Designing a nanobody against a bacterial winged helix-turn-helix domain

The target is a bacterial protein containing a winged helix-turn-helix domain. Its site spans a largely hydrophobic helix face, neighbouring loops and part of a strand.

The target sequence: TELPLTRKEFEILLLLVQNKGRTLTHEIILSRIWGYDFEGDGSTVHTHIKNLRAKLTENIIKTIRGVGYRLEES

The starting binder, a nanobody: QVQLVESGGGLVQAGGSLRLSCAASGNISRINVTGWYRQTPGSQRELVATIAFDDDDDAGNTNYVDSVKGRFTISGDNAKNTVYLQMSSLKPEDTAVYYCNLFGVGKSTGLIGEYWGQGTQVTVSS

This is the structural model for those sequences.
């Protein structure tokens, strides 16, 4: 059964693909996806990354603790 | 099993054009994001262009690196699971192996996988 991406999950995947191999900080992801005036924090990003990971066949999104996330080549 | 089949590479004189194709075969139901990458010997693969398909947007959302803007066009045909890279005004600096990369939903798993083609050589002579 297909598990479709939400809009935020899709936007995060695309941002990670466009920056493959580079660590994107929580702040950068928040500002690019939710906007610079969004009043959330890194837990918002973490939740969406967790949901996105659950929809991928392989663990290709690496957490850089305290910093952010990076898409690795598979 | 999903397999990407690339075609369209070759030798062309500077100023010329080539059209690369990347067809996804096998058990894939949806393409989420596709990209073309290129690599010269001794270097890492570099992104050239991406096309992304939202659930509501069949036209695709494109993005290009600065060095190819205005010269290359990425497009897709979701009905055929195929992505194209139209390359115009080619320069010797564009010489590289071009790889297709795809994130898409496998029919058997319902999950998104990442797939790579084998690469196609593009050589631009001066």
């Amino acid at each position: 059964t297909e598990l479709p991406l939400t809009r935020k999950e899709f936007e995060i995947l695309l941002l990670l693909v466009q920056n493959k191999g580079r660590t994107l900080t929580h702040e950068i992801i928040l500002s690019r996806i939710w906007g610079y005036d969004f009043e959330g924090d890194g837990s918002t990003v973490h939740t969406h990354i967790k949901n996105l990971r659950a929809k991928l066949t392989e663990n290709i999104i690496k957490t850089i603790r305290g910093v952010g996330y990076r898409l690795e080549e598979s | 099993q999903v397999q990407l089949v690339e075609s369209g590479g070759g030798l062309v004189q500077a100023g010329g054009s080539l059209r690369l194709s990347c067809a996804a075969s096998g058990n894939i139901s949806r393409i989420n994001v596709t990209g073309w990458y290129r690599q010269t010997p001794g270097s890492q693969r570099e992104l050239v262009a991406t096309i992304a398909f939202d659930d509501d947007d069949d036209a695709g959302n494109t993005n290009y690196v600065d060095s190819v803007k205005g010269r290359f066009t990425i497009s897709g045909d979701n009905a055929k699971n195929t992505v194209y890279l139209q390359m115009s005004s080619l320069k010797p600096e564009d010489t590289a192996v071009y790889y297709c990369n795809l994130f898409g939903v496998g029919k058997s798993t319902g999950l998104i996988g990442e797939y790579w083609g084998q690469g196609t050589q593009v050589t631009v002579s001066s």

Numbering is sequential along each chain, without an antibody scheme. Every structure and change in binding here is computed, not measured. Each trial alters the best design so far, called the template.

Does glutamate in place of the binder's Thr50 help, hurt or do neither? It is predicted to hurt. This CDR2 threonine grazes the target's Leu14, Val17 and Gln18. Glutamate instead finds the target's Thr23 and Arg70, forming hydrogen bonds and a salt bridge in a different pose. New polar contacts apparently do not repay leaving the original arrangement.

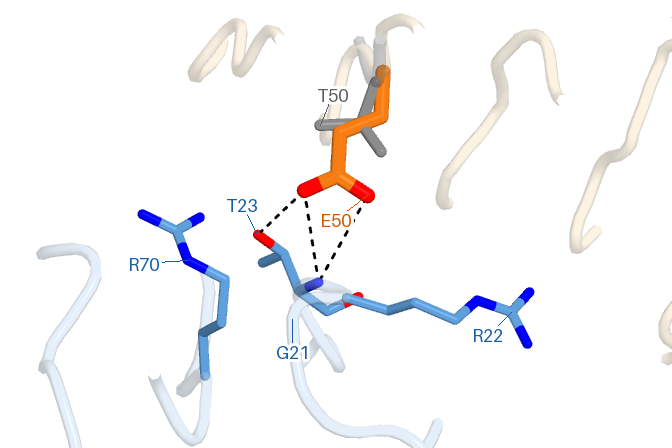
Glutamate replacing Thr50 near the target's Thr23 and Arg70, with the old binder overlaid on the new pose (old side chain gray, new orange, target residues blue). Each close-up shows one of several predicted models, with close polar atoms joined by dashes; only those that persist from model to model count as bonds in the text.

With valine in place of Gly113, does the binder hold more tightly than the template? No, far less tightly, the prediction says. This CDR3 glycine just brushes the target's Thr57, and the variant has no reliable pose. The loop may need glycine's small size or backbone freedom.

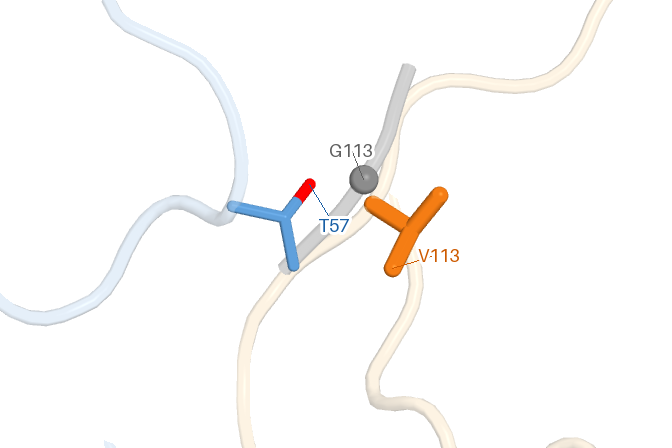
Valine replacing Gly113, with the target's Thr57.

With alanine in place of Val33, isoleucine in place of Thr50 and alanine in place of Asp55, how does the binder compare? Predicted binding is far worse, with no dependable pose. Val33, in CDR1, rests against the target's Leu14 and Val17, while the other two barely engage. Shrinking it is a plausible cause, though not isolated.

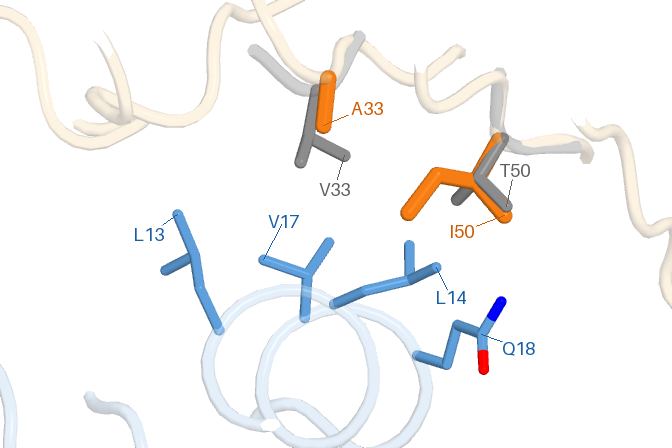
Isoleucine at 50 and alanine at 33, overlaid on the earlier pose, with the target's Leu13, Leu14, Val17 and Gln18.

Is valine in place of the binder's Arg30 an upgrade? No, it is a predicted downgrade. This CDR1 arginine forms a salt bridge with the target's Glu2, whereas valine makes no lasting contact. The binder's Val33 and Val105 also change partners, so the lost charge pair may be only part of the cost.

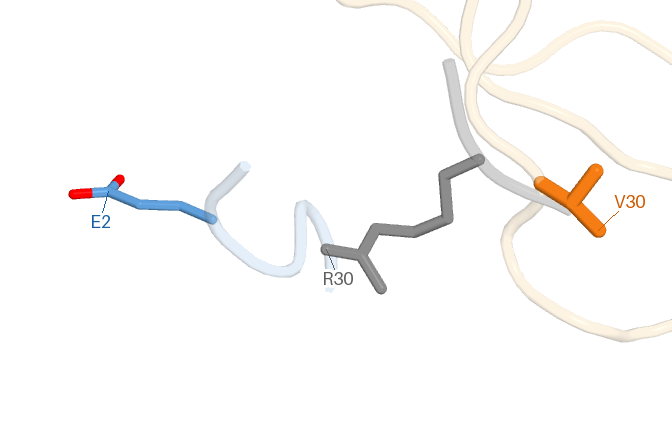
Valine replacing Arg30, with the target's Glu2.

Would a binder with alanine in place of Val33, tyrosine in place of Gly110 and glycine in place of Leu111 be preferred? No, the template is predicted to bind far better, and the variant's placement is uncertain. In the template's CDR3, Gly110 hydrogen-bonds to the backbone of the target's Leu3, and Leu111 lies against the target's Lys55, Leu56 and Thr57. Two hydrophobic side chains shrink at once, so blame cannot be assigned.

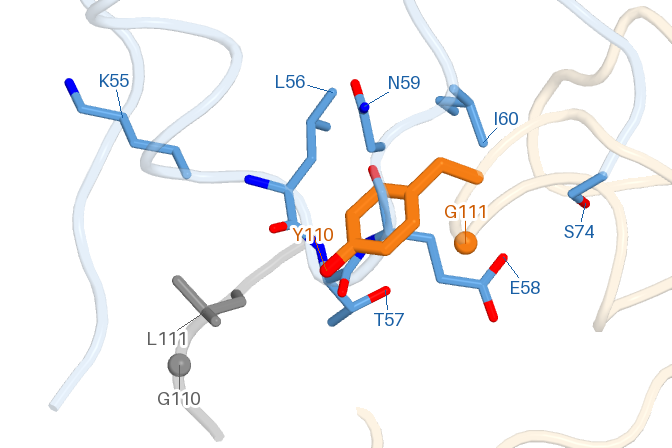
Tyrosine at 110 and glycine at 111, overlaid on the earlier pose, with the target's Lys55 through Ile60 and Ser74.

How should we rate methionine in place of the binder's Ala52? It hurts predicted binding. Both residues touch the target's Phe10 and Leu14 from CDR2, but the binder's Val33 now loses Leu14 while its Asn32 gains Phe10. The longer chain may disturb a close fit.

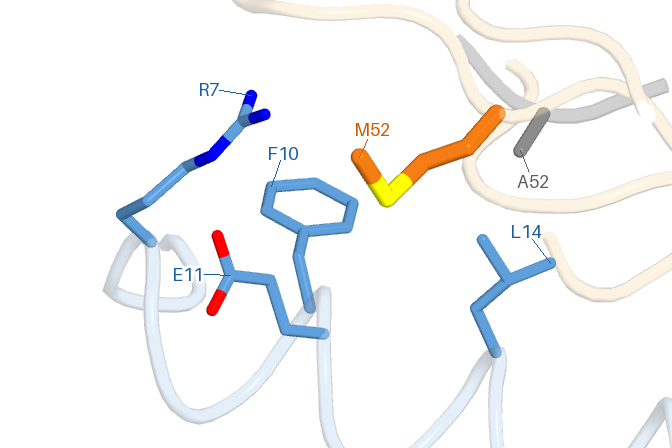
Methionine replacing Ala52, with the target's Arg7, Phe10, Glu11 and Leu14.

Does phenylalanine in place of the binder's Ile112 tighten binding? No, predicted binding is far weaker. This CDR3 isoleucine nestles against the target's Leu5 and Leu56, and its backbone hydrogen-bonds to the target's Lys55 and Thr57. Phenylalanine yields no trustworthy pose, suggesting that shape matters as well as hydrophobicity.

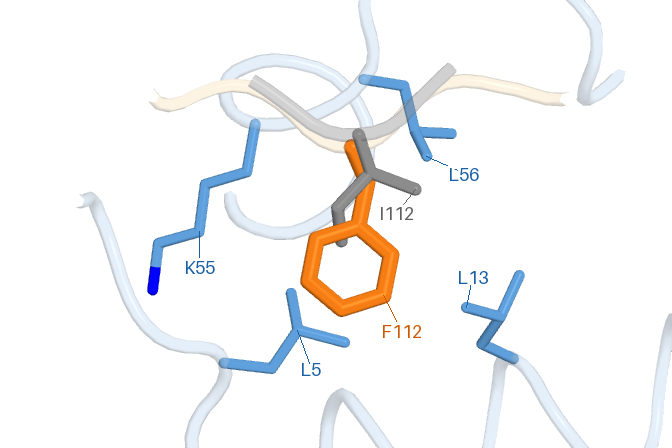
Phenylalanine replacing Ile112, with the target's Leu5, Leu13, Lys55 and Leu56.

How does the binder fare with glutamate in place of Val33? Far worse than the template, by prediction, and without a settled pose. A carboxylate facing the target's Leu14 and Val17 would probably shed water without finding a compensating charge.

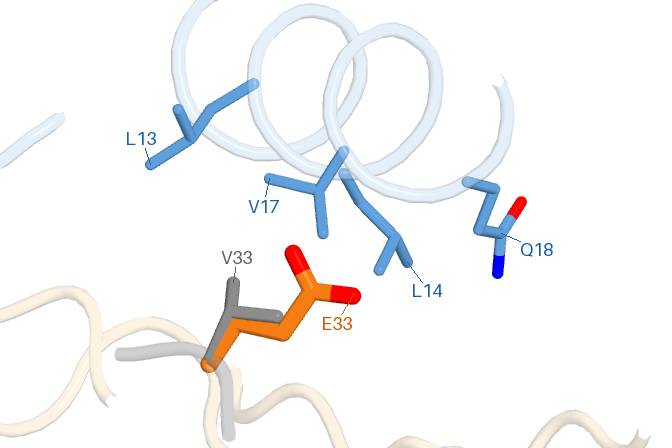
Glutamate replacing Val33, overlaid on the earlier pose, with the target's Leu13, Leu14, Val17 and Gln18.

Is histidine in place of the binder's Phe53 an upgrade? Yes, a predicted upgrade, and it becomes the template. Either ring only skims the target's Phe10 from CDR2, so the contacts do not explain the gain.

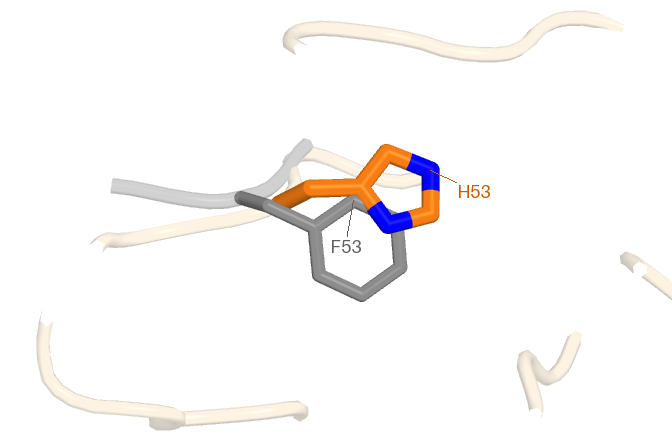
Histidine replacing Phe53, with no target residue close enough to draw.

Would a binder with threonine in place of Ile112 be preferred? No, the template is expected to bind far better. Threonine keeps none of isoleucine's contacts. The pose shifts, separating the binder's Ala52 from the target's Phe10 and its Trp116 from the target's Ser74. Threonine is branched too, but probably too small and polar to anchor the loop.

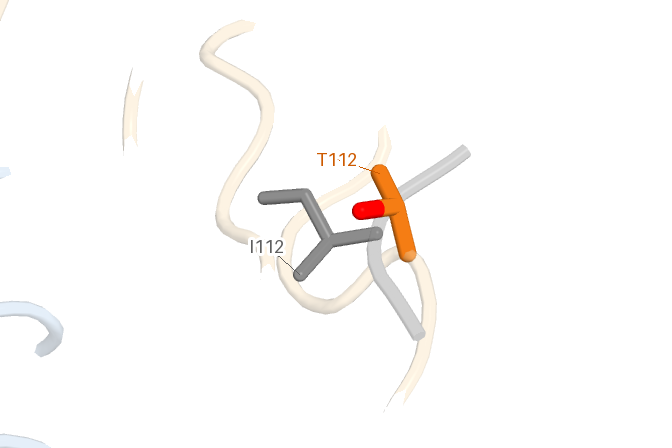
Threonine replacing Ile112, with the old binder overlaid on the new pose and no target residue close enough to draw.

Does leucine in place of the binder's Gly113 help or hurt? It hurts predicted binding greatly. The light touch on the target's Thr57 disappears, and the binder shifts, losing contacts with the target's Phe10 and Leu14 and rearranging around its Gln18. As with valine, the loop seems intolerant of added bulk here.

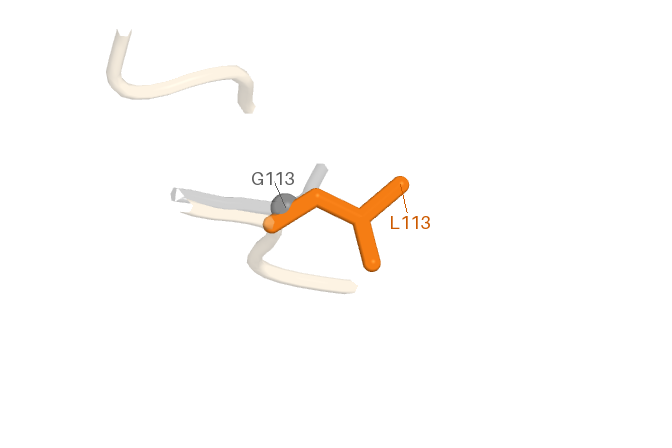
Leucine replacing Gly113, with the old binder overlaid on the new pose and no target residue close enough to draw.

With arginine in place of Asn32, serine in place of Asp55 and tyrosine in place of Phe103, does the binder hold more tightly? No, less tightly, according to the prediction. Binder positions 32 and 55 offer little contact before or after. In CDR3, Tyr103 keeps the target's Val17 and Ile60, loses Leu13, meets Leu71 and hydrogen-bonds to Lys20. These contacts reveal no clear culprit.

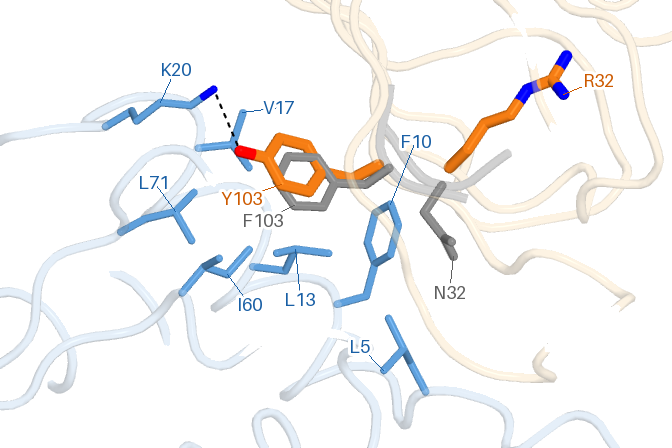
Tyrosine at 103 and arginine at 32, with target residues including Phe10, Val17, Lys20 and Leu71.

With isoleucine in place of Val33, tyrosine in place of Asp54 and tyrosine in place of Phe103, how does the binder compare? It is predicted to bind better, and all three replacements enter the template. Ile33 extends valine's contact with the target's Leu14 to Phe10, Leu13 and Val17. In CDR2, where aspartate was only grazing the target's Phe10, Tyr54 covers Leu3, Thr6, Arg7 and Phe10 and hydrogen-bonds to the backbone of Leu5 and Arg7. Tyr103 again bonds to the target's Lys20. Broader coverage plausibly helps, but no single replacement can take the credit.

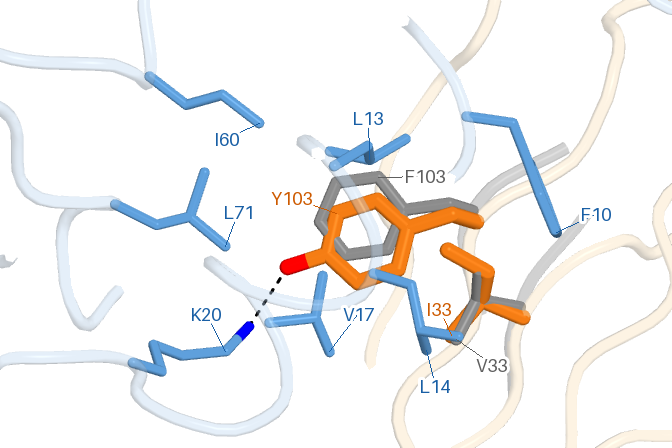
Tyrosine at 103 and isoleucine at 33, with target residues including Phe10, Leu14, Val17 and Lys20.

Is arginine in place of the binder's Asn32, alone this time, an upgrade? No, it is a predicted sideways move, and the template stays. This CDR1 position gives up the target's Leu3 and merely brushes Phe10. The binder's Ile31 picks up Leu3, perhaps compensating.

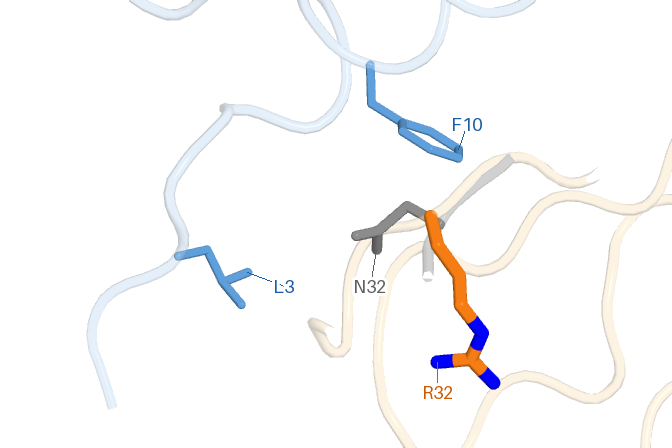
Arginine replacing Asn32, with the target's Leu3 and Phe10.

Would a binder with aspartate in place of Asn32, leucine in place of Gly110 and arginine in place of Ile112 be preferred? No, predicted binding strongly favors the template. Asp32 loses the target's Leu3, and Leu110 reaches its Thr57. Arg112 keeps neither isoleucine's hydrophobic contacts nor its backbone bonds, and the binder's Leu111 loses the target's Lys55 and Thr57. Earlier results make position 112 the likeliest suspect.

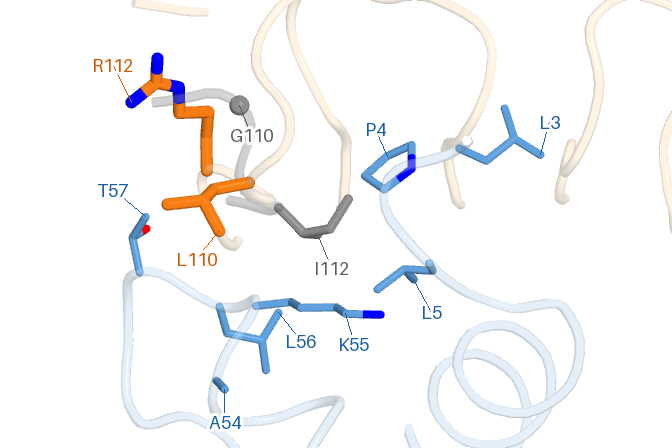
Arginine at 112 and leucine at 110, with the target's Leu3 through Leu5 and Ala54 through Thr57.

How should we rate glutamine in place of Ala52, tryptophan in place of Tyr103 and glutamate in place of Ile112? Together they badly hurt predicted binding, leaving no credible pose. Polar groups replace the binder side chains facing the target's Phe10, Leu14, Leu5 and Leu56, and tryptophan lacks a hydroxyl for its Lys20. Any of the three could contribute.

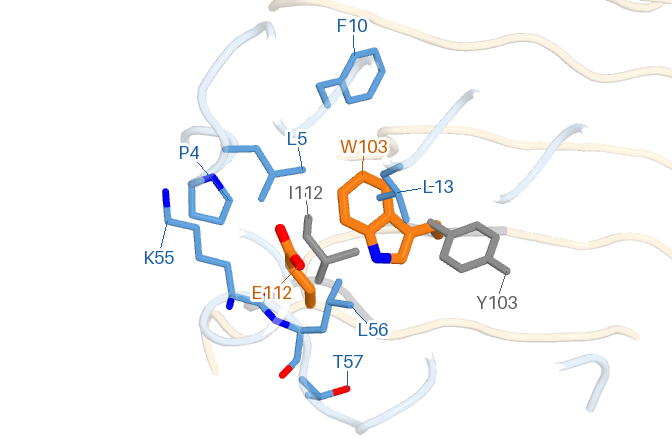
Glutamate at 112 and tryptophan at 103, overlaid on the earlier pose, with target residues including Leu5, Leu13 and Leu56.

Does tyrosine in place of the binder's Ile33 tighten binding? No, it is predicted to weaken it greatly. Tyrosine keeps the target's Leu14 and Val17 but loses Phe10 and Leu13. The binder's Leu47 and Tyr54 also lose contacts, though others form at the target's Glu2 and Leu3. The ring is probably too bulky to seat as isoleucine does.

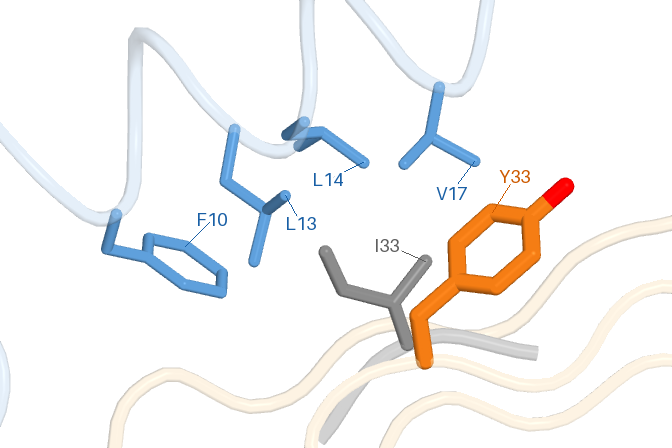
Tyrosine replacing Ile33, with the target's Phe10, Leu13, Leu14 and Val17.

With alanine in place of Ile33, aspartate in place of Tyr54 and glycine in place of Ser108, how does the binder compare? Predicted binding is far worse. Ala33 loses the helix face, and Asp54 trades tyrosine's broad coverage for a salt bridge with the target's Arg7. CDR3 position 108 makes no lasting contact either way. Further salt bridges appear, but seemingly cannot replace the lost surface.

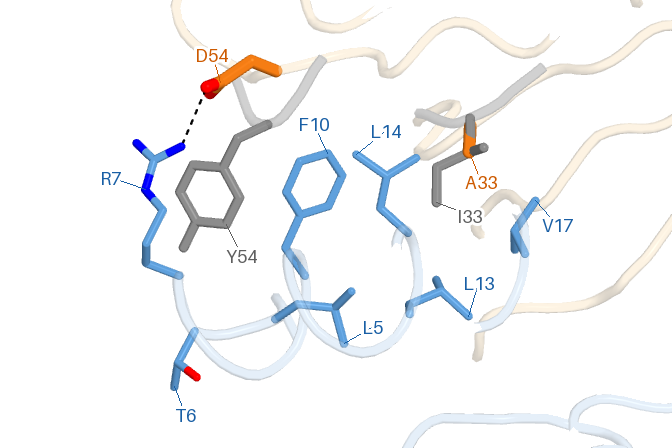
Aspartate at 54 and alanine at 33, with target residues including Arg7, Phe10, Leu14 and Val17.

Is proline in place of the binder's Ile31 an upgrade? Yes, a predicted upgrade, and it is kept. Isoleucine has no steady contact here, whereas proline settles against the target's Pro4, Leu5 and Phe10. The binder's Tyr103 also leans against the target's Lys20. Proline's compact ring may both suit this hydrophobic patch and stiffen CDR1.

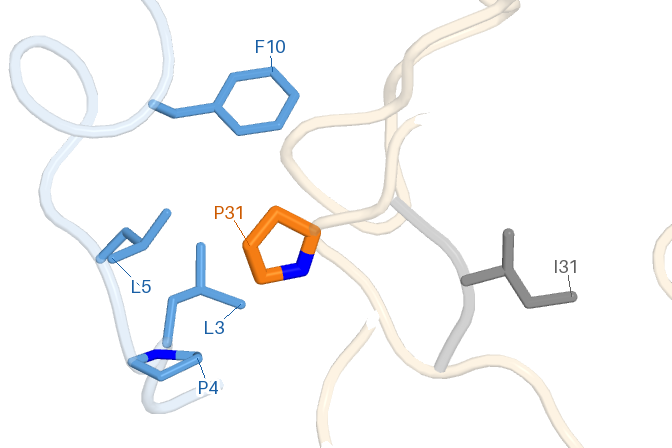
Proline replacing Ile31, with the old binder overlaid on the new pose, near the target's Leu3, Pro4, Leu5 and Phe10.

The best design overall carries Pro31, Ile33, His53, Tyr54 and Tyr103. It is predicted to bind far better than the starting nanobody, with a confidently modelled interface.

Its sequence: QVQLVESGGGLVQAGGSLRLSCAASGNISRPNITGWYRQTPGSQRELVATIAHYDDDDAGNTNYVDSVKGRFTISGDNAKNTVYLQMSSLKPEDTAVYYCNLYGVGKSTGLIGEYWGQGTQVTVSS

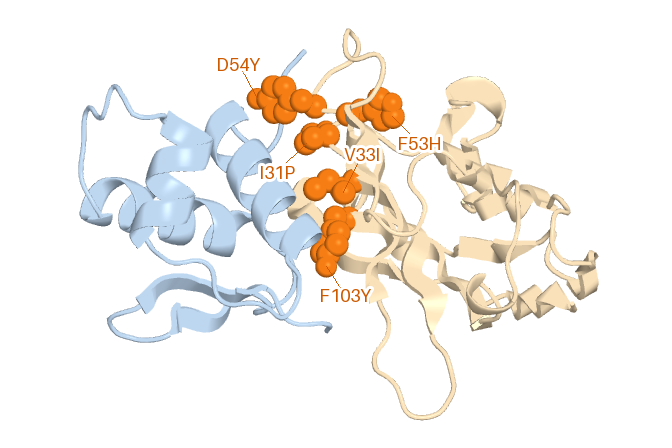
The final complex, with the target pale blue, the binder pale orange and side chains that differ from the start as orange spheres.

What does this target want? The predictions favor closely fitted hydrophobic side chains over its Phe10, Leu13, Leu14 and Val17: a medium, branched residue at binder position 33, a small alanine at 52 and, alongside them, proline at 31. They favor isoleucine at 112, against the target's Leu5 and Leu56 and bonded through its backbone to Lys55 and Thr57, flanked by the binder's Leu111 and Gly113.

The favored design also has tyrosines at 54 and 103, combining ring contact with hydrogen bonds to the target's Leu5 and Arg7 backbone and to its Lys20, although neither was tested alone. At the rim, the binder's Asp55 pairs with the target's Arg7, and its Glu114 with Lys20. Histidine is preferred to phenylalanine at binder position 53, for unclear reasons.

The predictions argue against charge or a large ring at binder position 33, bulk at 52 or 113, glutamate at 50, valine at 30, every replacement tried at 112, and trading hydrophobic coverage for salt bridges.